# Fitting a nanobody to a nucleotidyltransferase domain

How do you bind a surface where greasy side chains sit among charges of both signs? Covering the nonpolar parts is usually favorable, but any charge buried along with them loses its water and needs a new partner. That is the problem posed by this site on a nucleotidyltransferase domain-containing protein from Thermodesulfobacteriota, where a helix, strands and loops come together.

The target sequence is: MVSFEEVRRRLSPVWEAFPEVKFAYLFGSQASGQAGPLSDIDLAVYLEPYSHRRFLELYAACLRALKRDKMDLVVLNRAENLILLENIIREGKLLLERDRGARFEFEVETLHLALDFREMRRRILGR

The starting binder, a 123-residue nanobody, is: QVQLQESGGGLVQAGSSLRLACAATGSTSNIGIMGWYRQAPGKQRGMVAIILNSGRTYYADSVKGRFTISRDNAKNTVYLQMNSLKPEDTATYYCHALDAKGMYINNNQAHYWGQGTQVTVSS

Predicted structure:
Amino acid sequence: MVSFEEVRRRLSPVWEAFPEVKFAYLFGSQASGQAGPLSDIDLAVYLEPYSHRRFLELYAACLRALKRDKMDLVVLNRAENLILLENIIREGKLLLERDRGARFEFEVETLHLALDFREMRRRILGR
Amino acid sequence: QVQLQESGGGLVQAGSSLRLACAATGSTSNIGIMGWYRQAPGKQRGMVAIILNSGRTYYADSVKGRFTISRDNAKNTVYLQMNSLKPEDTATYYCHALDAKGMYINNNQAHYWGQGTQVTVSS
Repeated sequence: MVSFEEVRRRLSPVWEAFPEVKFAYLFGSQASGQAGPLSDIDLAVYLEPYSHRRFLELYAACLRALKRDKMDLVVLNRAENLILLENIIREGKLLLERDRGARFEFEVETLHLALDFREMRRRILGR
Repeated sequence: QVQLQESGGGLVQAGSSLRLACAATGSTSNIGIMGWYRQAPGKQRGMVAIILNSGRTYYADSVKGRFTISRDNAKNTVYLQMNSLKPEDTATYYCHALDAKGMYINNNQAHYWGQGTQVTVSS
């Protein structure tokens, strides 16, 4: 049972240790306010530059700061699931914004690609 | 698909040592993080120690200096050496592995948990 403000407070030292995080969201049941005490925490981050080693270090730092046994950590600029990315953009809560321009460009491009993907799939599958 | 098997738990007196082992089998090549978590009755499961595939380690404050996590890559096995055990270390200890291979394709992070091994420390 962790509020958005508590998540933001706990992650503040993590962001200082990881300047490559340009913006971040809390998403999923924690962002919607439907989370119970046992709900997972779902984080999404934009990493620039990206390093898989640094991603794993970031994952560990977040787990320690949030005092959880697991969470999901999505890398926004490496993820290929456009529907997931669209949901994060539309329904997530912004935790950190170091680069507003990068966030704007990412959101516009992602929403555009997600709409094109769904339109193409609808035409092919009749859905 | 990753299977984790813990061993090494038991009942010991305070001040004693135990060594836990977690053997990983199956598709283990993309495991980026392994670690140990523990849960005492009525409490949430909490991190004890984590080892990254780089070899870097992280510890909970309550176990720093007493516990050491290590890895034998040839055996795909992670160990937790627990020294100077205290009654408050009593818990079920779970091995955890994170497979991050799929995060770029479908954003799945696969979490694997062992069945747990009991550690009981008497005063």

Every structure and binding effect described here is computed, not measured. Residues are numbered sequentially along each chain, with no antibody numbering scheme, and CDR1, CDR2 and CDR3 are the binder's variable loops. In each trial, a script makes replacements in the reference, meaning the best design so far.

Trial 1. The binder with K101E and M103G is predicted to underperform the reference, here the starting design. In CDR3, Lys101 has no stable partner, while Met103 rests against target Phe55. The variant cannot be placed reliably on the target, so its contacts are unknown. Losing the methionine, reversing the charge or both could be responsible, and the pair is dropped.

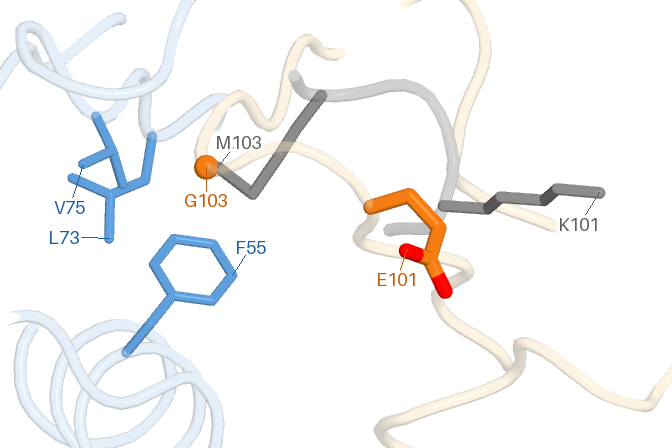
K101E and M103G, laid onto the earlier pose near target Phe55, Leu73 and Val75, with old side chains in gray, new ones in orange and target residues in blue. These views use one predicted model apiece and draw its polar contacts as dashes; some don't hold up in repeat predictions, and the text doesn't count them.

Trial 2. Relative to the reference, the Y58H variant is expected to bind far worse. Binder Tyr58, in CDR2, lies against Ala60 on the target helix, and with histidine no dependable binding arrangement emerges. A small alanine leaves room for a broad ring, which the smaller, more polar histidine may fill poorly. Tyrosine stays.

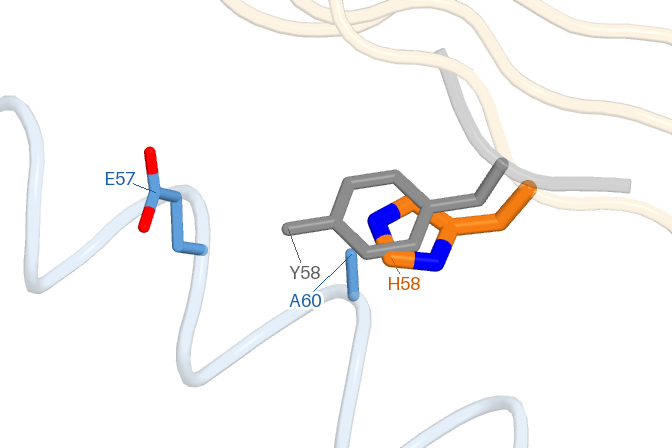
Y58H beside target Glu57 and Ala60.

Trial 3. The model suggests that L52E leaves affinity for the target much lower than before. Binder Leu52, also in CDR2, sits against target Leu56 and Glu57. The variant's position is uncertain, but a glutamate in the same place would face a hydrocarbon and another negative charge, both likely poor neighbors. Leucine is retained.

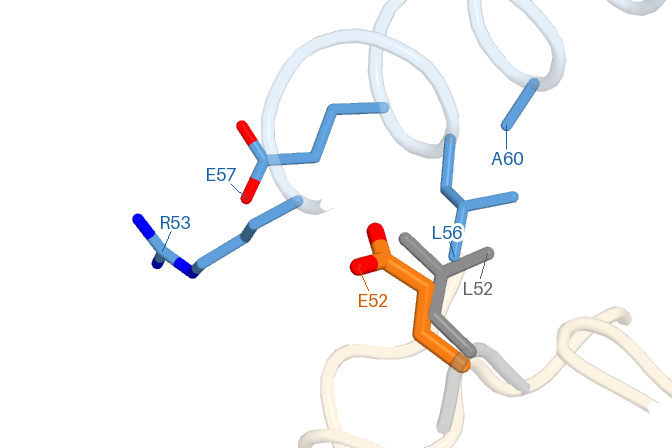
L52E, laid onto the earlier pose, with target Arg53, Leu56, Glu57 and Ala60.

Trial 4. Here's the takeaway for G102P with M103G: predicted binding improves greatly. Binder Gly102 has no lasting contact, whereas Pro102 leans on target His52. Binder Gly103 gives up the methionine's contact with target Phe55, but its backbone hydrogen-bonds to target Tyr50 and the backbone of Val75. The whole binder shifts: among other changes, its Tyr58 reaches target Ala61 and its Tyr104 leaves target Tyr50 and Arg78. A rigid proline beside a flexible glycine may shape the loop to meet the target strand. Since M103G also appears in trial 1, its effect seems to depend on its neighbors. Both replacements enter the reference.

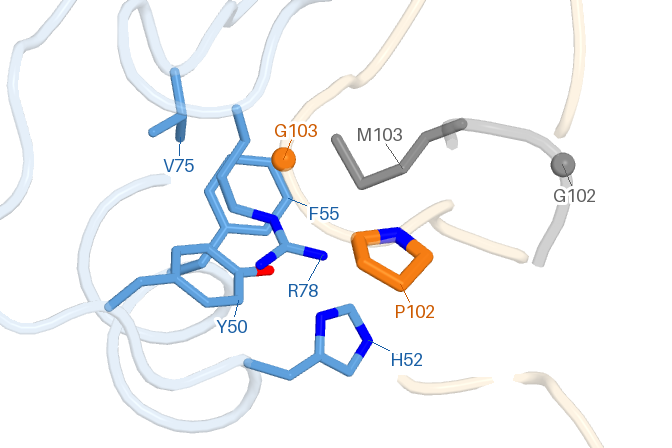
G102P and M103G, with the old binder laid onto the new pose, near target Tyr50, His52, Phe55 and Val75.

Trial 5. The binder with G32E is predicted to outbind the reference. In CDR1, Gly32 only grazes target Leu56. Glu32 settles against that leucine and hydrogen-bonds to target His52, so its carbon stem and polar tip each appear to find a suitable partner. Other contacts rearrange, with binder Ile50 meeting target Leu63 and binder Ser54 leaving target Arg53. G32E is carried forward.

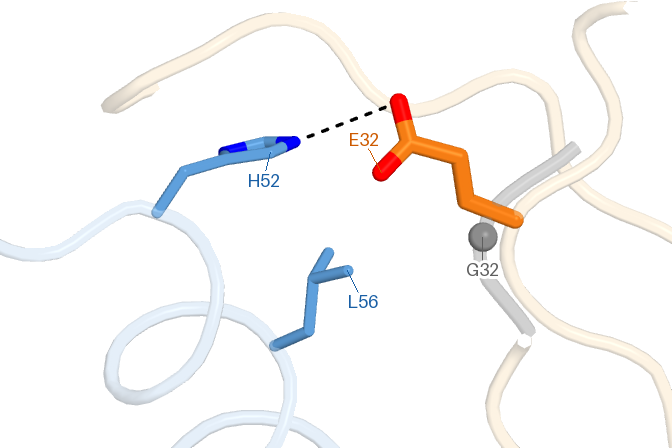
G32E with target His52 and Leu56.

Trial 6. Relative to the reference, the design with N107R and A110G is expected to bind better. Binder Asn107 hydrogen-bonds to target Asp40 and, through its backbone, to Asp72. Arg107 keeps the backbone bond and forms salt bridges with target Asp40, Asp42 and Asp72. It also hydrogen-bonds to the backbone of target Ile41 and lies against Lys70. Arginine's broad positive tip suits this acidic cluster and plausibly explains the gain. Binder position 110 has no persistent contact before or after, though glycine there could affect loop shape. Both replacements join the reference.

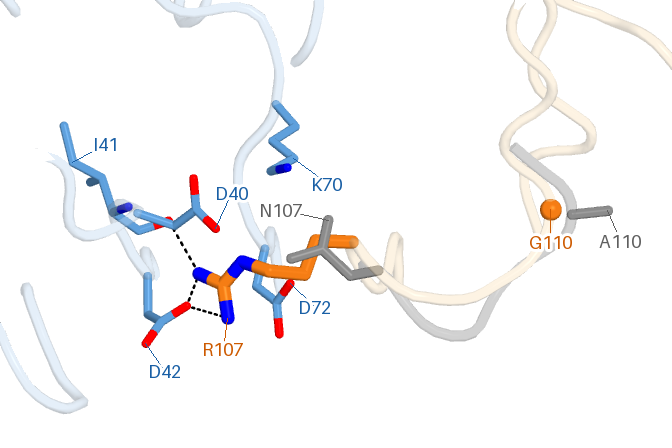
N107R and A110G with target Asp40, Ile41, Asp42, Lys70 and Asp72.

Trial 7. The model suggests that I33L leaves affinity about where it was. Binder Ile33 nestles against target Leu56 and Tyr59, while leucine only brushes them. A looser nonpolar fit is apparently tolerated here, but it brings no gain, so Ile33 stays.

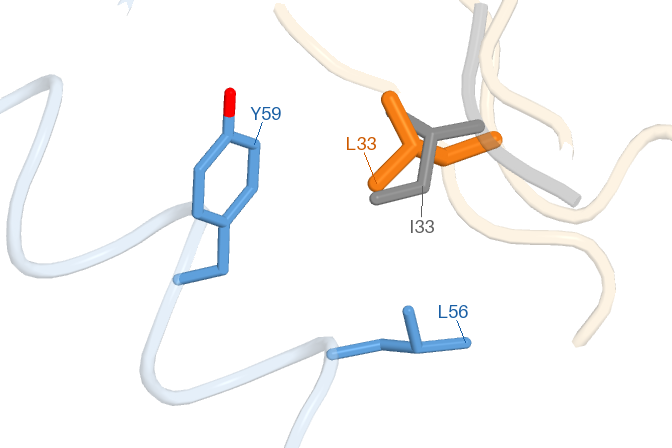
I33L next to target Leu56 and Tyr59.

Trial 8. The takeaway for Y58G with Y59N is that computed binding deteriorates. Binder Tyr58 covers target Glu57, Ala60 and Ala61, and glycine loses that coverage. Binder position 59 hardly reaches target Arg64 as either tyrosine or asparagine. The missing ring at 58 is therefore the likelier cause, and neither replacement is kept.

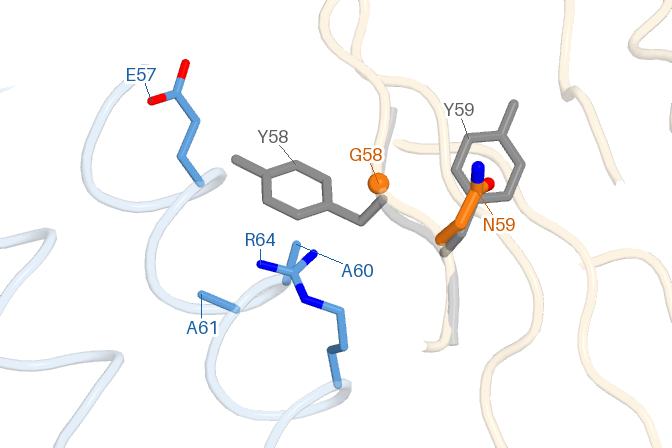
Y58G and Y59N with target Glu57, Ala60, Ala61 and Arg64.

Trial 9. The binder with I33V and P102R roughly matches the reference in predicted binding. Its shorter Val33 holds on to target Leu56 but loses Tyr59, while its Arg102 rests on target His52 as proline does. Both positions seem to allow some variation, although opposing effects could be cancelling. The reference is unchanged.

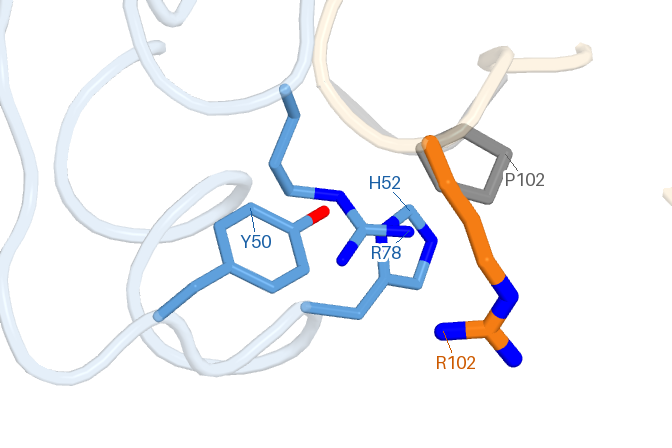
P102R near target Tyr50, His52 and Arg78.

Trial 10. Compared with the reference, the design with I105R and R107H is predicted to bind worse. Binder Ile105 sits against target Phe55 and Tyr59 and shares a backbone hydrogen bond with Leu73. Arg105 abandons these for target Phe27, Leu84 and a salt bridge with Asp42. Meanwhile, binder His107 retains only the backbone bond to target Asp72. The new salt bridge apparently cannot make up for the lost aromatic packing and Arg107's network, and the pair is discarded.

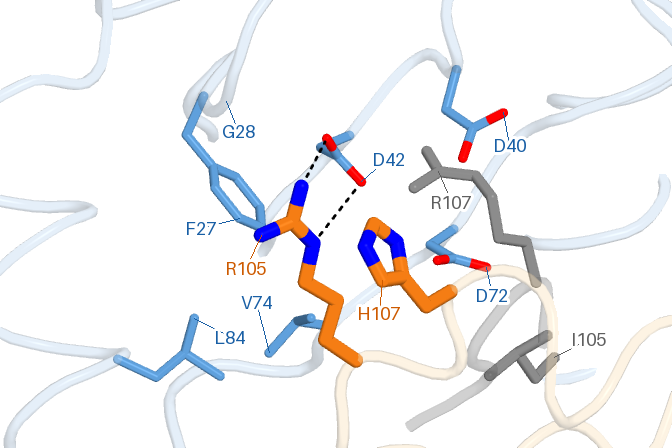
I105R and R107H with target Phe27, Asp40, Asp42, Asp72 and Leu84.

Trial 11. The model suggests that E32F with Y104F lowers affinity. Binder Phe32 still touches target His52 and Leu56 but cannot make glutamate's hydrogen bond. Binder Phe104 meets target Val74 just as tyrosine does. Elsewhere, like charges draw close: binder Arg45 to target Lys70, and binder Lys64 to target Arg64. The lost bond is a reasonable suspect, though these effects cannot be separated. The reference stands.

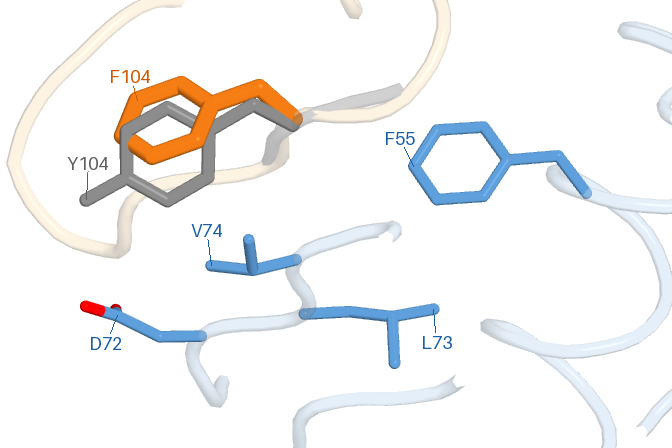
Y104F among target Phe55, Asp72, Leu73 and Val74.

Trial 12. Here's the takeaway for I33L with I105N: modelled binding deteriorates sharply. Binder Leu33 only skims target Tyr59, and Asn105 loses isoleucine's hold on target Phe55, Tyr59 and Leu73. The binder moves, and its Pro102 contact and Gly103 backbone bonds disappear too. Because I33L alone is about neutral, I105N is the probable cause, suggesting that a nonpolar side chain here anchors this stretch of CDR3. Neither replacement is adopted.

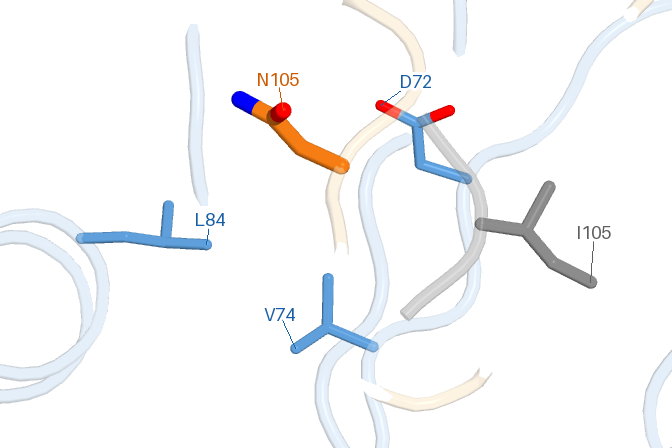
I105N, with the old binder laid onto the new pose, near target Asp72, Val74 and Leu84.

Trial 13. The binder with Y104W and I105L is expected to underperform the reference. Its Trp104 keeps the contact with target Val74 and adds Leu84, while its Leu105 preserves the packing against target Phe55 and Tyr59 and the backbone bond to Leu73. The contacts do not explain the decline. Binder Tyr104 and Ile105 remain.

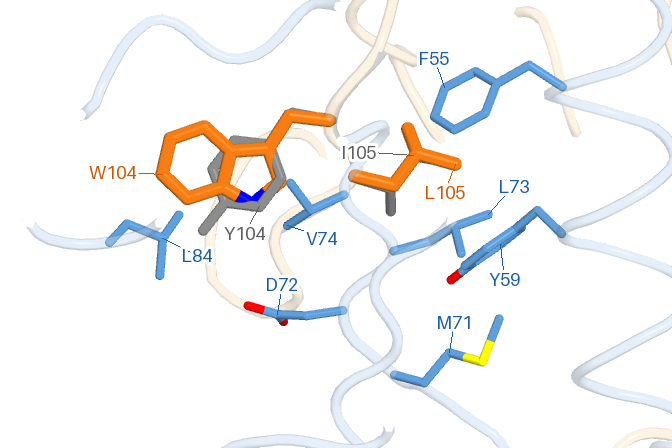
Y104W and I105L with target Phe55, Tyr59, Leu73, Val74 and Leu84.

Trial 14. Relative to the reference, the design with Y58H and Y59D is computed to bind worse. Binder His58 touches target Ala60 but loses tyrosine's contacts with Glu57 and Ala61. Binder Asp59, like the tyrosine it replaces, stays at the fringe of target Arg64 and forms no salt bridge. Together with trial 2, this points to a preference for the larger ring at 58. The pair is set aside.

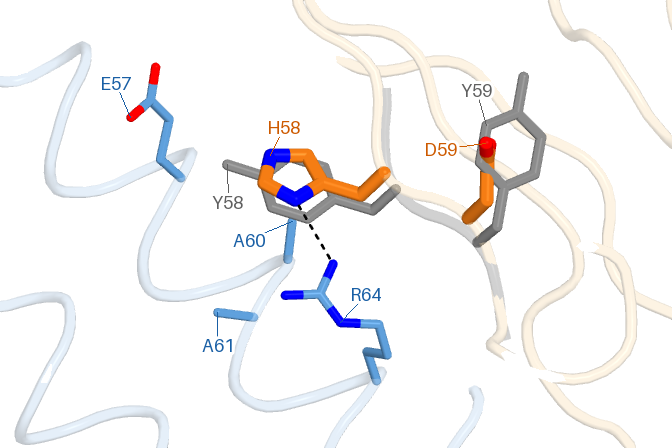
Y58H and Y59D with target Glu57, Ala60, Ala61 and Arg64.

Trial 15. The model suggests that P102R with G103P leaves affinity lower than before. Binder Arg102 makes only glancing contact with target His52 and Phe55. Binder Pro103 presses against target Tyr50, Val75 and Arg78, but glycine's backbone hydrogen bonds are gone. Proline has no amide hydrogen to donate and restricts backbone shape, making it the stronger suspect, especially as P102R is tolerated in trial 9. The reference is kept.

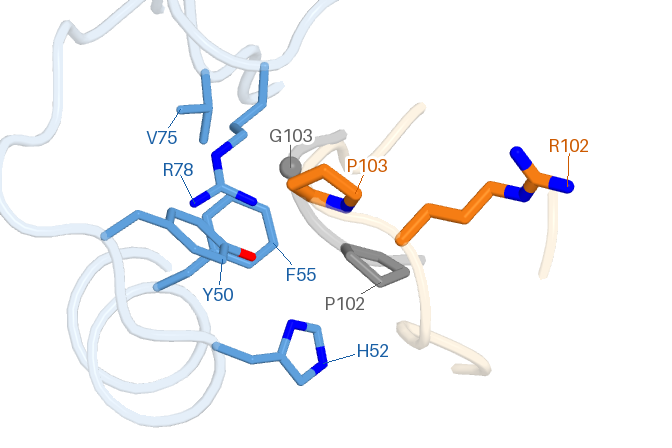
P102R and G103P near target Tyr50, His52, Phe55, Val75 and Arg78.

Trial 16. For I33K with K101W, the takeaway is that predicted binding falls steeply. Binder Lys33 loses isoleucine's fit against target Leu56 and Tyr59, scarcely reaching Tyr59 and Leu63. Binder position 101 remains at the edge of target His52 and Phe55 with either side chain. Placing a charge on a nonpolar patch is the likely cost, though the tryptophan may contribute. Both replacements are dropped.

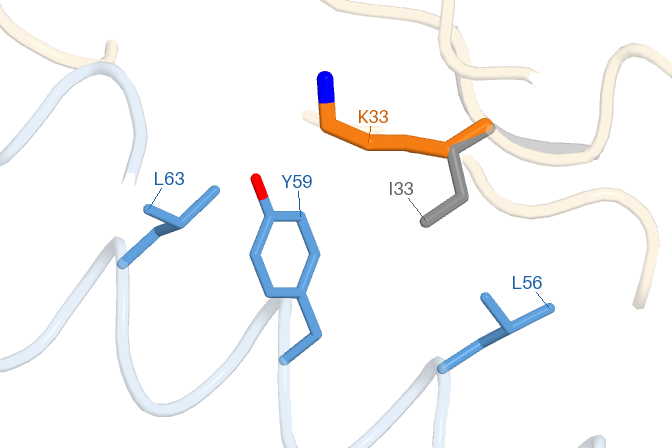
I33K beside target Leu56, Tyr59 and Leu63.

Trial 17. The binder with Y59L is predicted to roughly match the reference. Tyrosine and leucine alike make only faint contact with target Arg64, which probably explains the indifference. Binder Arg107 picks up a contact with target Met71, without evident benefit, and the reference stays as it is.

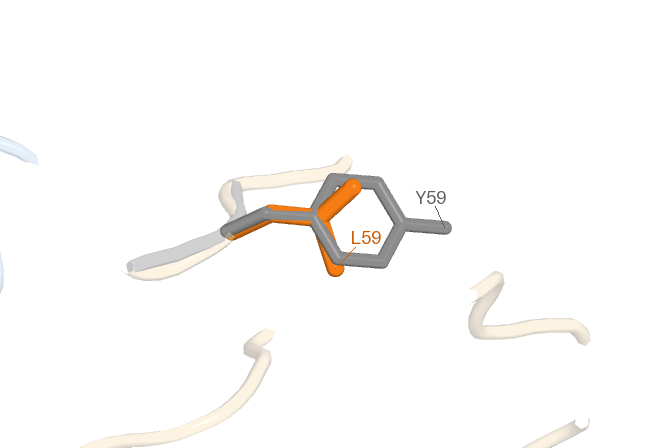
Y59L, with no target residue close enough to be drawn.

Trial 18. Against the reference, the design with G103D and I105V is expected to bind worse. Binder Val105 keeps isoleucine's contacts. Binder Asp103 retains the backbone bond to target Val75 and adds packing against Val75 and Arg78. However, the bond to target Tyr50 passes from binder position 103 to Pro102, which loses its contact with target His52. A side chain at 103 may distort the turn, or valine may fill its space less well. Neither is carried forward.

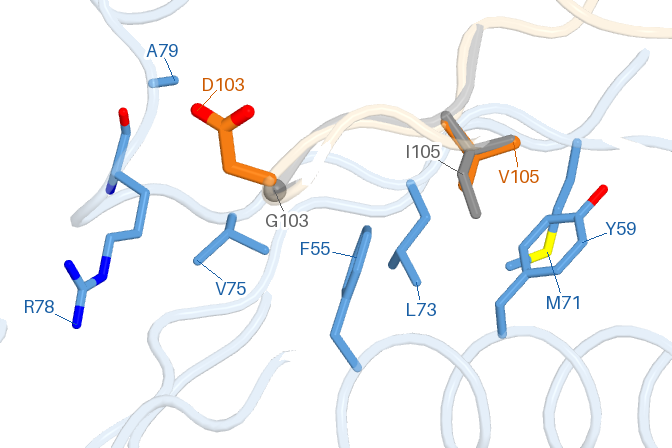
G103D and I105V with target Phe55, Tyr59, Leu73, Val75 and Arg78.

The best design overall comes from trial 6 and carries G32E, G102P, M103G, N107R and A110G. It is predicted to bind far better than the starting nanobody, and its interface is modelled with confidence.

Its sequence is: QVQLQESGGGLVQAGSSLRLACAATGSTSNIEIMGWYRQAPGKQRGMVAIILNSGRTYYADSVKGRFTISRDNAKNTVYLQMNSLKPEDTATYYCHALDAKPGYINRNQGHYWGQGTQVTVSS

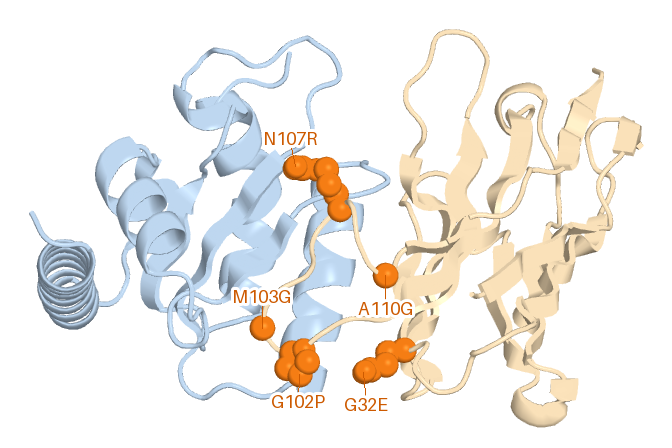
The final complex, with the target in pale blue, the binder in pale orange and side chains that differ from the start as orange spheres.

So what does this target want? Along its helix, the predictions favor nonpolar side chains at binder positions 33 and 52, both against target Leu56, and a tyrosine at binder position 58 over target Ala60. Binder Glu32 adds a hydrogen bond to target His52. Salt bridges from binder Arg45 to target Asp69 and from binder Arg56 to target Glu57 are also present, though no trial tests them.

In CDR3, the predictions favor Pro102 followed by Gly103, whose backbone pairs with that of target Val75. They also favor binder Ile105 against target Phe55 and Tyr59, and binder Arg107, introduced alongside Gly110, in the target's aspartate cluster.

Binder position 59 tolerates leucine, and position 33 accepts similar aliphatic residues. The changes to avoid, several of them tested only in pairs, are lysine at 33, glutamate at 52, a smaller residue at 58, a polar or charged residue at 105, and the loss of Glu32, Gly103 or Arg107. Even leucine and valine at 105 appear only in designs with weaker predicted binding, so isoleucine is the best-supported choice there.